The target is a MerR family transcriptional regulator from Actinomycetes.

Target sequence: MVDGHMQIGEVAERCGLSLRTIRYYEEVGLVAPSARSQGGFRLYTEADLRRLTVIKRMKPLGLQLEEMRELLELLSREPTELTARERERLRDFQGKADEQCDRLRTRLRTAEEFADTLHDRLSG

Starting nanobody, numbered sequentially along the chain: QLQLQESGPGLVKPSETLSLTCTVSGGSVLIKNYEWGWIRQPPGKGLEWIGEIDYEEWTLYNPSLENRVTISVDTSKNQFSLKLSSVTAADTAVYYCARISHEPSSWTEADVRGQGTLVTVSS

Folding the sequences together gives this model.
């Protein structure tokens, strides 16, 4: 295959987003298909898939659309190409991610404690 | 049969928060491959998609409403909800909760929809 294009169904399967979510991001201008087939079907490249995958990974941060747009733009450039202000903004996003990781660790500990409780009750 | 029912106040004062709940019966709100959403119809106008939430609590919102909308799910009660803050008279509409069509032709297409509840924004 020489064209390197995928239809929306293959993209959804590979990036773990619903068809509806992928169409939403086209509507809002975050990730558009690179082309349309003769029959009007959306065609996506590997680069499009990578952008959608980054969007999926942002989910734990709970970002609004404009924040997602900003973070995608920052991540699209090499770190050495960012201004000091842009690097500081990226650190703000890193802080949000670290906070989310801390919340998830707490929830994991709670779940593990309860699982241990159940295990102990069944061991006796 | 899957059924959806809207509940909440029918009258909301300007600048306050519109709050609605959708109760799902005959099926689970926590189902992979389905989205649960809110659609509204202002008097004399077409349907407008407000937003939706999936089983992983991923939300999509109409960009024109994003700053004012929160959709959430309560799996213990098999419900999902809408909060729309800072309402004005323009938010007067019939509000529907819905299960979103798997392959929709439009953002407002639903495979199951509630009967709708009129919410009037008025002083």
């Amino acid at each position: 295959m020489v064209d390197g294009h995928m239809q929306i169904g293959e993209v959804a399967e590979r990036c773990g987003l619903s068809l509806r979510t992928i169409r939403y991001y086209e509507e809002v201008g975050l990730v558009a298909p690179s082309a349309r087939s003769q029959g009007g079907f959306r065609l996506y490249t590997e680069a499009d898939l990578r952008r959608l995958t980054v969007i999926k990974r942002m989910k734990p941060l709970g970002l609004q659309l404009e924040e997602m747009r900003e973070l995608l733009e920052l991540l699209s450039r090499e770190p050495t190409e960012l201004t000091a202000r842009e690097r500081e903004r990226l650190r703000d996003f890193q802080g949000k991610a670290d906070e989310q990781c801390d919340r998830l660790r707490t929830r994991l500990r709670t779940a593990e404690e309860f699982a241990d409780t159940l295990h102990d009750r069944l061991s006796g | 049969q899957l059924q959806l029912q809207e509940s909440g106040p029918g009258l909301v004062k300007p600048s306050e928060t519109l709050s609605l709940t959708c109760t799902v019966s005959g099926g689970s709100v926590l189902i992979k491959n389905y989205e649960w959403g809110w659609i509204r119809q202002p008097p004399g106008k077409g349907l407008e998609w407000i937003g939706e939430i999936d089983y992983e609590e991923w939300t999509l919102y109409n960009p024109s409403l994003e700053n004012r909308v929160t959709i959430s799910v309560d799996t213990s009660k098999n419900q999902f909800s809408l909060k729309l803050s800072s309402v004005t008279a323009a938010d007067t509409a019939v509000y529907y909760c819905a299960r979103i069509s798997h392959e929709p032709s439009s953002w407002t297409e639903a495979d199951v929809r509630g009967q709708g509840t009129l919410v009037t924004v008025s002083s």

All structures and outcomes below are computed predictions, plausible but untested by experiment.

## Trial 1: positions 35 and 102

The binder takes tyrosine in place of Glu35 in CDR1 and aspartate in place of His102 in CDR3. Glu35 only grazes target Ser18 and Arg20, and His102 has no lasting contact.

The pair is predicted to be beneficial and becomes the running best. Tyr35 rests against both target residues and hydrogen-bonds to Ser18, while Asp102 makes a backbone hydrogen bond with target Arg23. Either substitution could account for the gain.

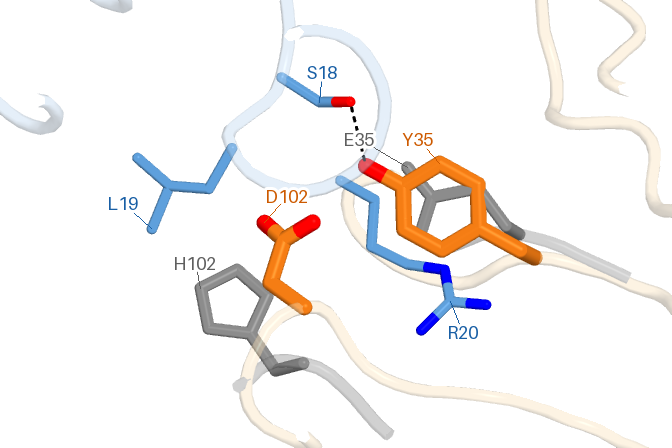
Tyrosine in place of Glu35 and aspartate in place of His102, with old side chains gray, new ones orange, and target Ser18, Leu19 and Arg20 blue. Throughout, dashed lines are the polar contacts of just the one model drawn; the text goes by what most predictions agree on, which may be fewer bonds.

## Trial 2: position 35

Phenylalanine in place of Tyr35 removes the hydroxyl from the ring that meets target Ser18 and Arg20.

The change is predicted to be neutral, so tyrosine stays. The ring keeps both contacts without the hydrogen bond, and binder Asp102 picks up target Leu19. The hydroxyl appears dispensable.

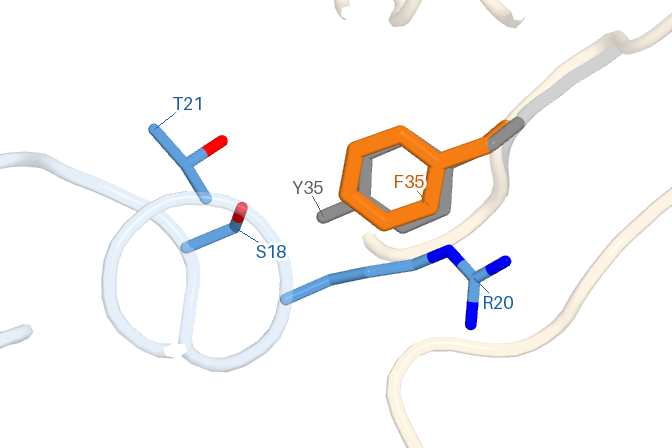
Phenylalanine in place of Tyr35, beside target Ser18, Arg20 and Thr21.

## Trial 3: positions 35, 52 and 60

Phenylalanine in place of Tyr35, next to target Ser18 and Arg20, now comes with aspartate in place of both Glu52 and Leu60 in CDR2. Glu52 forms a salt bridge with target Arg20, and Leu60 lies against Thr21 and Tyr24 on the same target helix.

This variant is far inferior by the score, and the model cannot place it reliably. Since Phe35 alone is neutral, the likely causes are the shorter acid at 52, the charge replacing a hydrophobic contact at 60, or both.

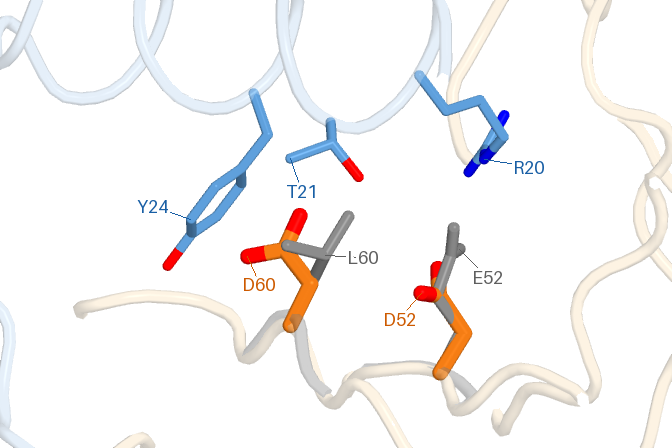
Aspartate in place of Leu60 and Glu52, overlaid on the earlier pose with target Arg20, Thr21 and Tyr24.

## Trial 4: position 60

Tyrosine in place of Leu60 brings an aromatic ring to the contact with target Thr21 and Tyr24.

The substitution is predicted to be deleterious. Tyr60 keeps both partners and adds a hydrogen bond to target Lys59. However, binder Trp58 trades target Leu17 and Thr21 for Pro60, and binder Tyr35 stops packing against target Ser18. The larger ring probably disturbs its neighbors more than the new bond can repay.

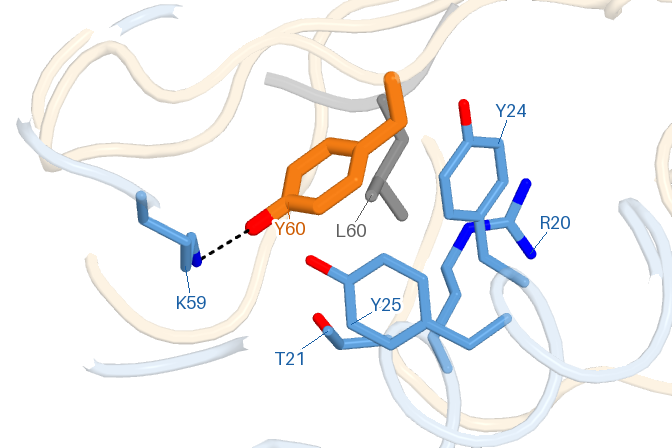
Tyrosine in place of Leu60, among target Thr21, Tyr24, Tyr25 and Lys59.

## Trial 5: positions 52 and 101

Arginine goes in place of Glu52, the salt-bridge partner of target Arg20, and phenylalanine in place of Ser101, a CDR3 residue that just brushes the same arginine.

Together they are predicted to be strongly deleterious, leaving no dependable binding geometry. Repulsion between binder Arg52 and target Arg20 is a plausible cause, though the bulk of Phe101 may contribute.

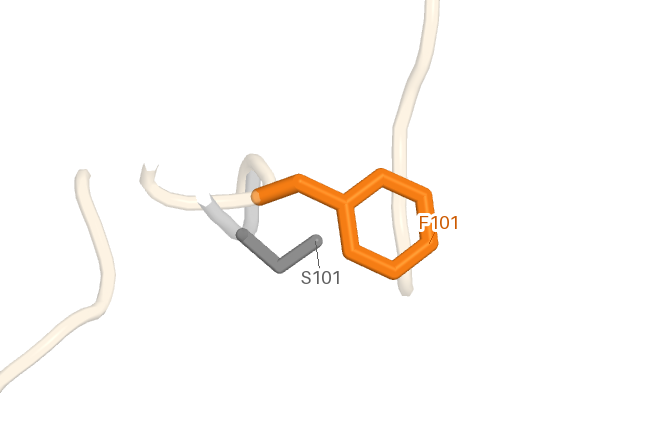
Phenylalanine in place of Ser101, overlaid on the earlier pose.

## Trial 6: positions 35, 56 and 104

The binder receives serine in place of both Tyr35 and Glu56, and arginine in place of Pro104. Tyr35 contacts target Ser18 and Arg20, Glu56 in CDR2 now only skims target Lys56 and Lys59, and Pro104 in CDR3 has a backbone hydrogen bond to target Arg23.

The result is superior by the score, and all three substitutions carry forward. Arg104 bonds through its backbone to target Arg20 and Arg23, while Ser35 hardly reaches the target and Ser56 has no steady partner. Binder Thr59 gains hydrogen bonds to target Lys59 and binder Asp102 meets target Ser18, although binder Trp107 loses its packing against target Arg20 and Tyr24. The new hydrogen bonds may outweigh the lost packing, but no single substitution can be credited.

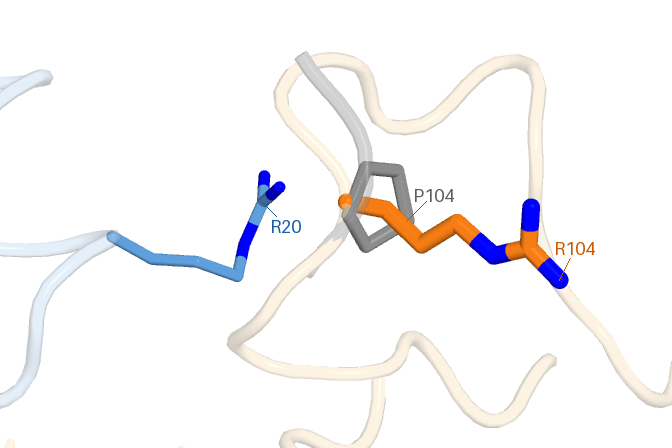
Arginine in place of Pro104, near target Arg20.

## Trial 7: position 58

Serine goes in place of Trp58 in CDR2. The tryptophan sits among target Leu17, Thr21, Tyr25, Ile55, Lys56 and Lys59, and hydrogen-bonds to Tyr25.

By the score, the variant is far inferior. Ser58 offers only a hydrogen bond to target Lys59, and binder Thr59 loses its bonds to that lysine. Binder Trp107 regains target Arg20 and Tyr24 and bonds to Glu27, which evidently does not compensate. Serine probably leaves empty the pocket that the indole fills between target helices.

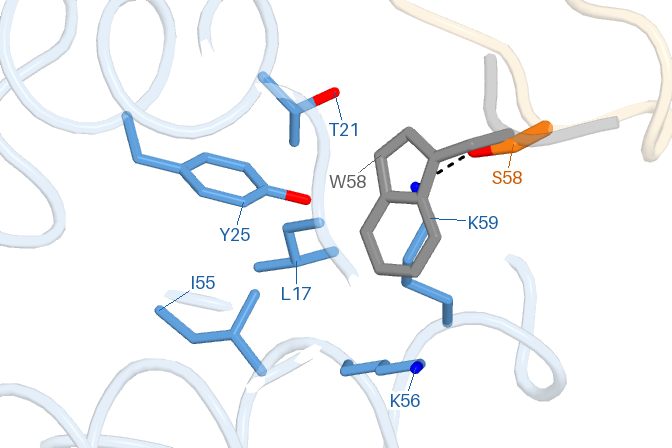
Serine in place of Trp58, with target Leu17, Thr21, Tyr25, Ile55, Lys56 and Lys59.

## Trial 8: positions 101 and 102

Asparagine in place of Ser101 accompanies isoleucine in place of Asp102. Ser101 lightly touches target Arg20. Asp102 lies against target Ser18 and Leu19, hydrogen-bonds to the backbone of Leu19 and Arg20, and reaches Arg23 with its own backbone.

The pair is predicted to be highly deleterious, and no convincing complex emerges. Aspartate appears to cap the start of a target helix by accepting hydrogen bonds from exposed backbone amides, which an isoleucine side chain cannot do. The part played by Asn101 is unresolved.

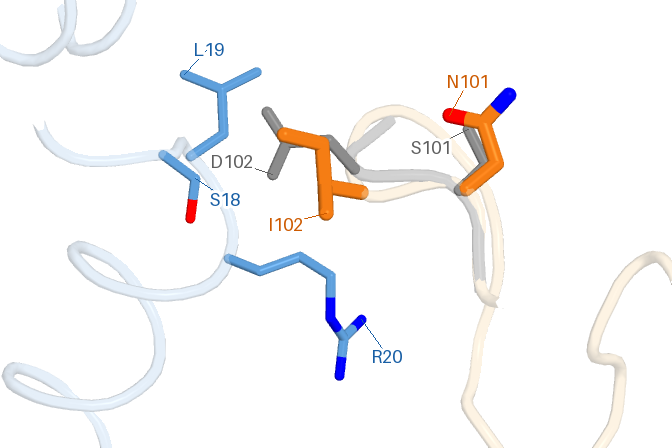
Isoleucine in place of Asp102 and asparagine in place of Ser101, overlaid on the earlier pose with target Ser18, Leu19 and Arg20.

## Trial 9: position 54

Tyrosine is tried in place of Asp54, a CDR2 residue in marginal contact with target Ser18 and Thr21.

This lone substitution is far inferior by the score, and the binder's placement becomes uncertain. The sparse contacts do not explain so large an effect. The ring may not fit, or the negative charge may matter near this basic surface.

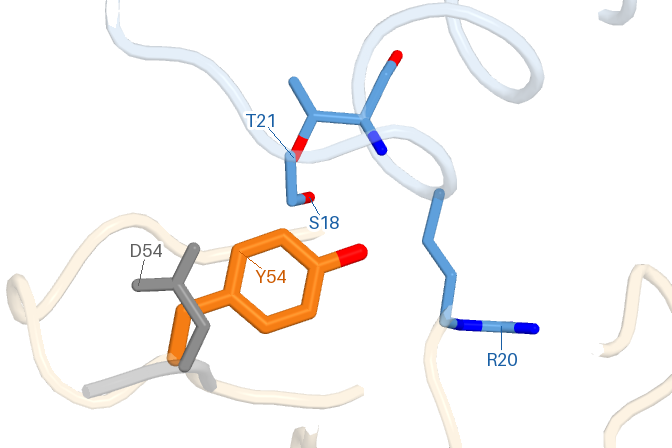
Tyrosine in place of Asp54, overlaid on the earlier pose with target Ser18, Arg20 and Thr21.

## Trial 10: positions 52, 101 and 102

This trial puts aspartate in place of Glu52, arginine in place of Ser101 and isoleucine in place of Asp102. All three old residues meet target Arg20, respectively through a salt bridge, a faint touch and a bond to its backbone.

The combination is predicted to be severely deleterious and yields no trustworthy pose. As in trial 8, the apparent helix cap is removed, though a shortened acid and an added positive charge could also hurt.

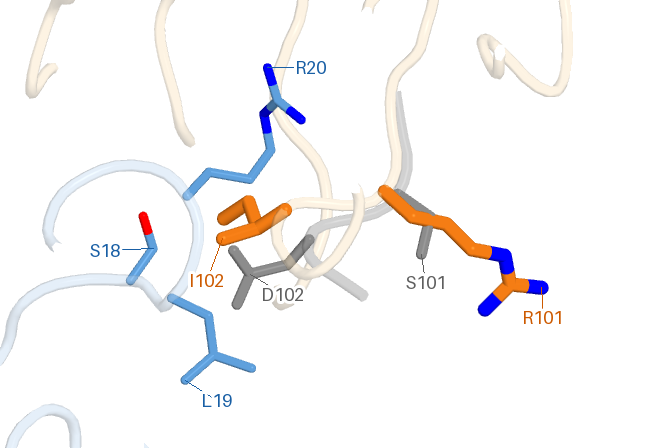
Isoleucine in place of Asp102 and arginine in place of Ser101, overlaid on the earlier pose with target Ser18, Leu19 and Arg20.

## Trial 11: positions 52 and 58

Aspartate in place of Glu52 shortens the partner of target Arg20, and serine in place of Trp58 removes the ring beside target Tyr25 and Ile55.

The variant is greatly inferior by the score. Ser58 alone still allows a defined complex, whereas this pair does not, which suggests that glutamate's extra length helps hold the binder in position.

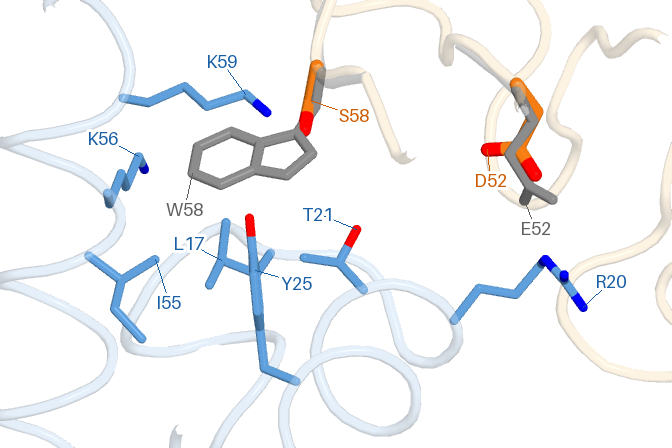
Serine in place of Trp58 and aspartate in place of Glu52, overlaid on the earlier pose with target Arg20, Tyr25, Ile55 and Lys59.

## Trial 12: positions 60, 105 and 106

Serine in place of Leu60 is combined with tryptophan in place of Ser105 and aspartate in place of Ser106. Leu60 covers target Thr21 and Tyr24. Both CDR3 serines graze target Arg20, and Ser105 also grazes target Arg23.

A strongly deleterious effect is predicted, with no well-defined docking. Lost hydrophobic contact at 60 or a distorted CDR3 could be responsible.

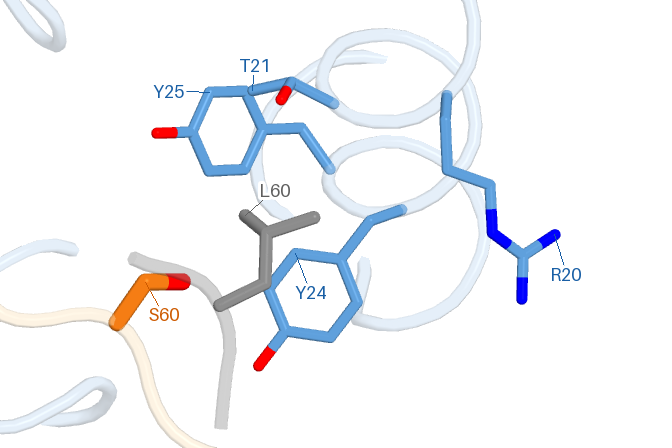
Serine in place of Leu60, near target Arg20, Thr21, Tyr24 and Tyr25.

## Trial 13: position 104

Glutamate in place of Arg104 reverses the charge of a residue whose backbone bonds to target Arg20 and Arg23.

The reversal is predicted to be beneficial and joins the running best. Glu104 keeps the backbone bond to target Arg20, binder Ser106 adds another, and binder Trp107 again settles against target Arg20 and Tyr24. Binder positions 102 and 104 both lose their bonds to target Arg23. No new salt bridge appears, so the gain may reflect a better-seated loop and general attraction to the target's arginines.

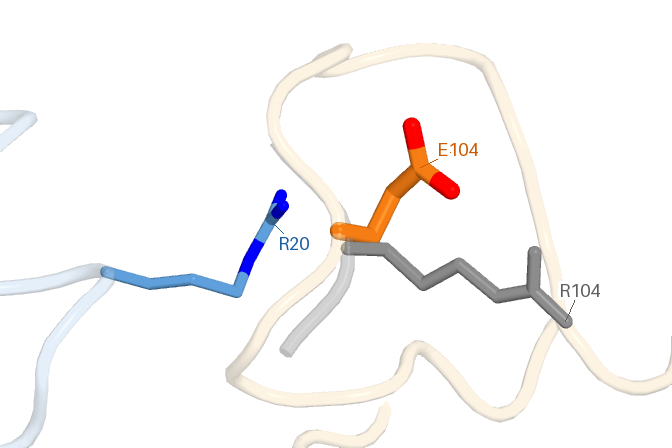
Glutamate in place of Arg104, near target Arg20.

## Trial 14: positions 35, 52 and 60

The substitutions are isoleucine in place of Ser35, arginine in place of Glu52 and tyrosine in place of Leu60. Ser35 scarcely meets target Arg20, Glu52 pairs with its charge, and Leu60 contacts target Thr21 and Tyr24.

By the score this design is far inferior, and its orientation on the target is unresolved. Tyr60 is already unfavorable alone in trial 4, and a positive charge facing target Arg20 probably adds to the damage. The effect of Ile35 cannot be separated.

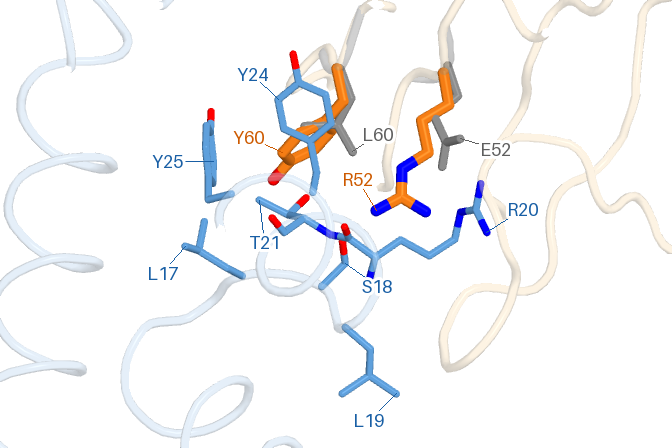
Tyrosine in place of Leu60 and arginine in place of Glu52, overlaid on the earlier pose with target Arg20, Thr21 and Tyr24.

## Trial 15: positions 52 and 106

Arginine in place of Glu52 is paired with asparagine in place of Ser106. The old residues hold target Arg20 by a salt bridge and a backbone hydrogen bond, respectively.

The two are predicted to be very deleterious, and no reliable complex forms in the model. Every Arg52 variant behaves this way, which points to charge repulsion, although that substitution is never tested alone.

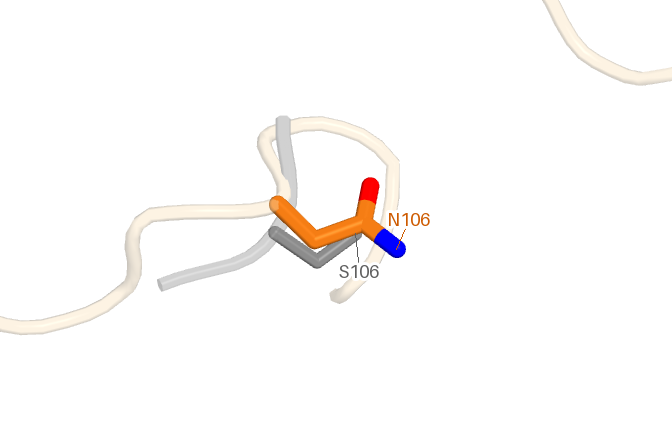
Asparagine in place of Ser106, overlaid on the earlier pose.

## Trial 16: positions 58 and 60

Phenylalanine goes in place of Trp58, which currently touches target Leu17, Thr21, Tyr25, Lys56 and Lys59. Asparagine goes in place of Leu60, over target Thr21 and Tyr24.

The variant is inferior by the score. Phe58 retains target Leu17, Lys56 and Lys59 but misses Thr21 and Tyr25. Asn60 hydrogen-bonds to target Thr21 and stays against Tyr24, and binder Asp102 recovers its bond to target Arg23. These polar gains seem not to make up for the reduced nonpolar contact.

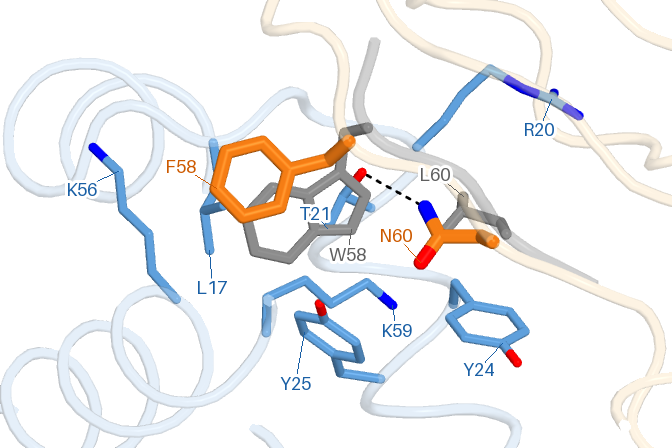
Phenylalanine in place of Trp58 and asparagine in place of Leu60, with target Leu17, Thr21, Tyr24, Tyr25, Lys56 and Lys59.

## Trial 17: positions 52 and 60

Aspartate in place of Glu52 alters the salt bridge to target Arg20, while phenylalanine in place of Leu60 enlarges the side chain facing target Thr21 and Tyr24.

The pair is predicted to be strongly deleterious. Yet the salt bridge survives, and Phe60 keeps both partners and adds target Arg20. Binder Ser35, Asp54 and Tyr55 gain contacts too, while binder Trp107 loses target Glu27. The contacts do not explain the size of the drop, though a shorter acid and a bulkier ring may strain the fit.

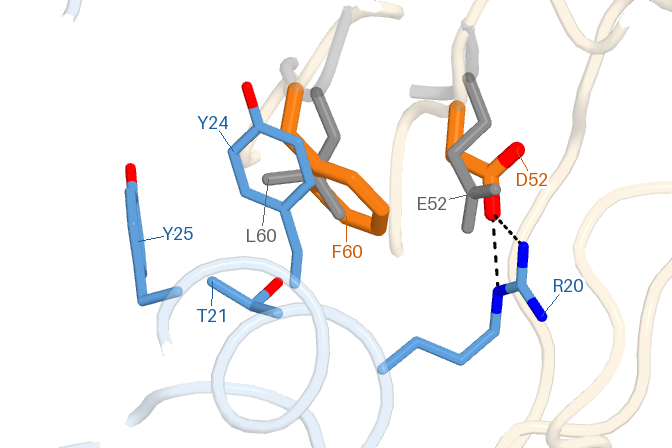
Phenylalanine in place of Leu60 and aspartate in place of Glu52, with target Arg20, Thr21, Tyr24 and Tyr25.

## The best design

The running best from trial 13 is the best overall, far superior to the start by the score. It carries serine in place of Glu35 and Glu56, aspartate in place of His102 and glutamate in place of Pro104.

Final sequence: QLQLQESGPGLVKPSETLSLTCTVSGGSVLIKNYSWGWIRQPPGKGLEWIGEIDYSEWTLYNPSLENRVTISVDTSKNQFSLKLSSVTAADTAVYYCARISDEESSWTEADVRGQGTLVTVSS

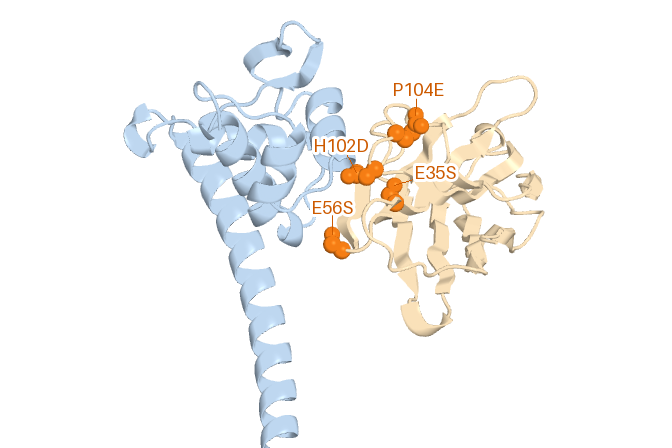
The final complex, with the target pale blue, the binder pale orange and side chains that differ from the start as orange spheres.

## What the target wants

The predictions favor a binder that surrounds target Arg20. Binder Glu52 supplies the salt bridge, Ile100 and Trp107 provide packing, and the backbones of Glu104 and Ser106 add hydrogen bonds. Binder Asp102 appears to cap the helix at target Leu19 and Arg20, and glutamate is preferred to arginine at binder position 104.

They also favor closely fitted hydrophobic side chains in CDR2: tryptophan at 58, among target Leu17, Thr21, Tyr25, Lys56 and Lys59, and leucine at 60, against target Thr21 and Tyr24. Binder Trp49 and Tyr61 also meet target Tyr24, and binder Pro63 and Glu66 reach target Leu65, but these positions are untested. Binder position 35 is more permissive, with tyrosine, phenylalanine and serine all appearing in well-ranked designs.

The predictions argue against shrinking binder Trp58 and against tyrosine at 54 or 60. Every variant that replaces binder Glu52, Leu60 or Asp102 ranks lower, although most of that evidence comes from combined substitutions. Extra hydrogen bonds are not expected to improve binding when they come at the cost of the packing around binder Trp58 and Leu60.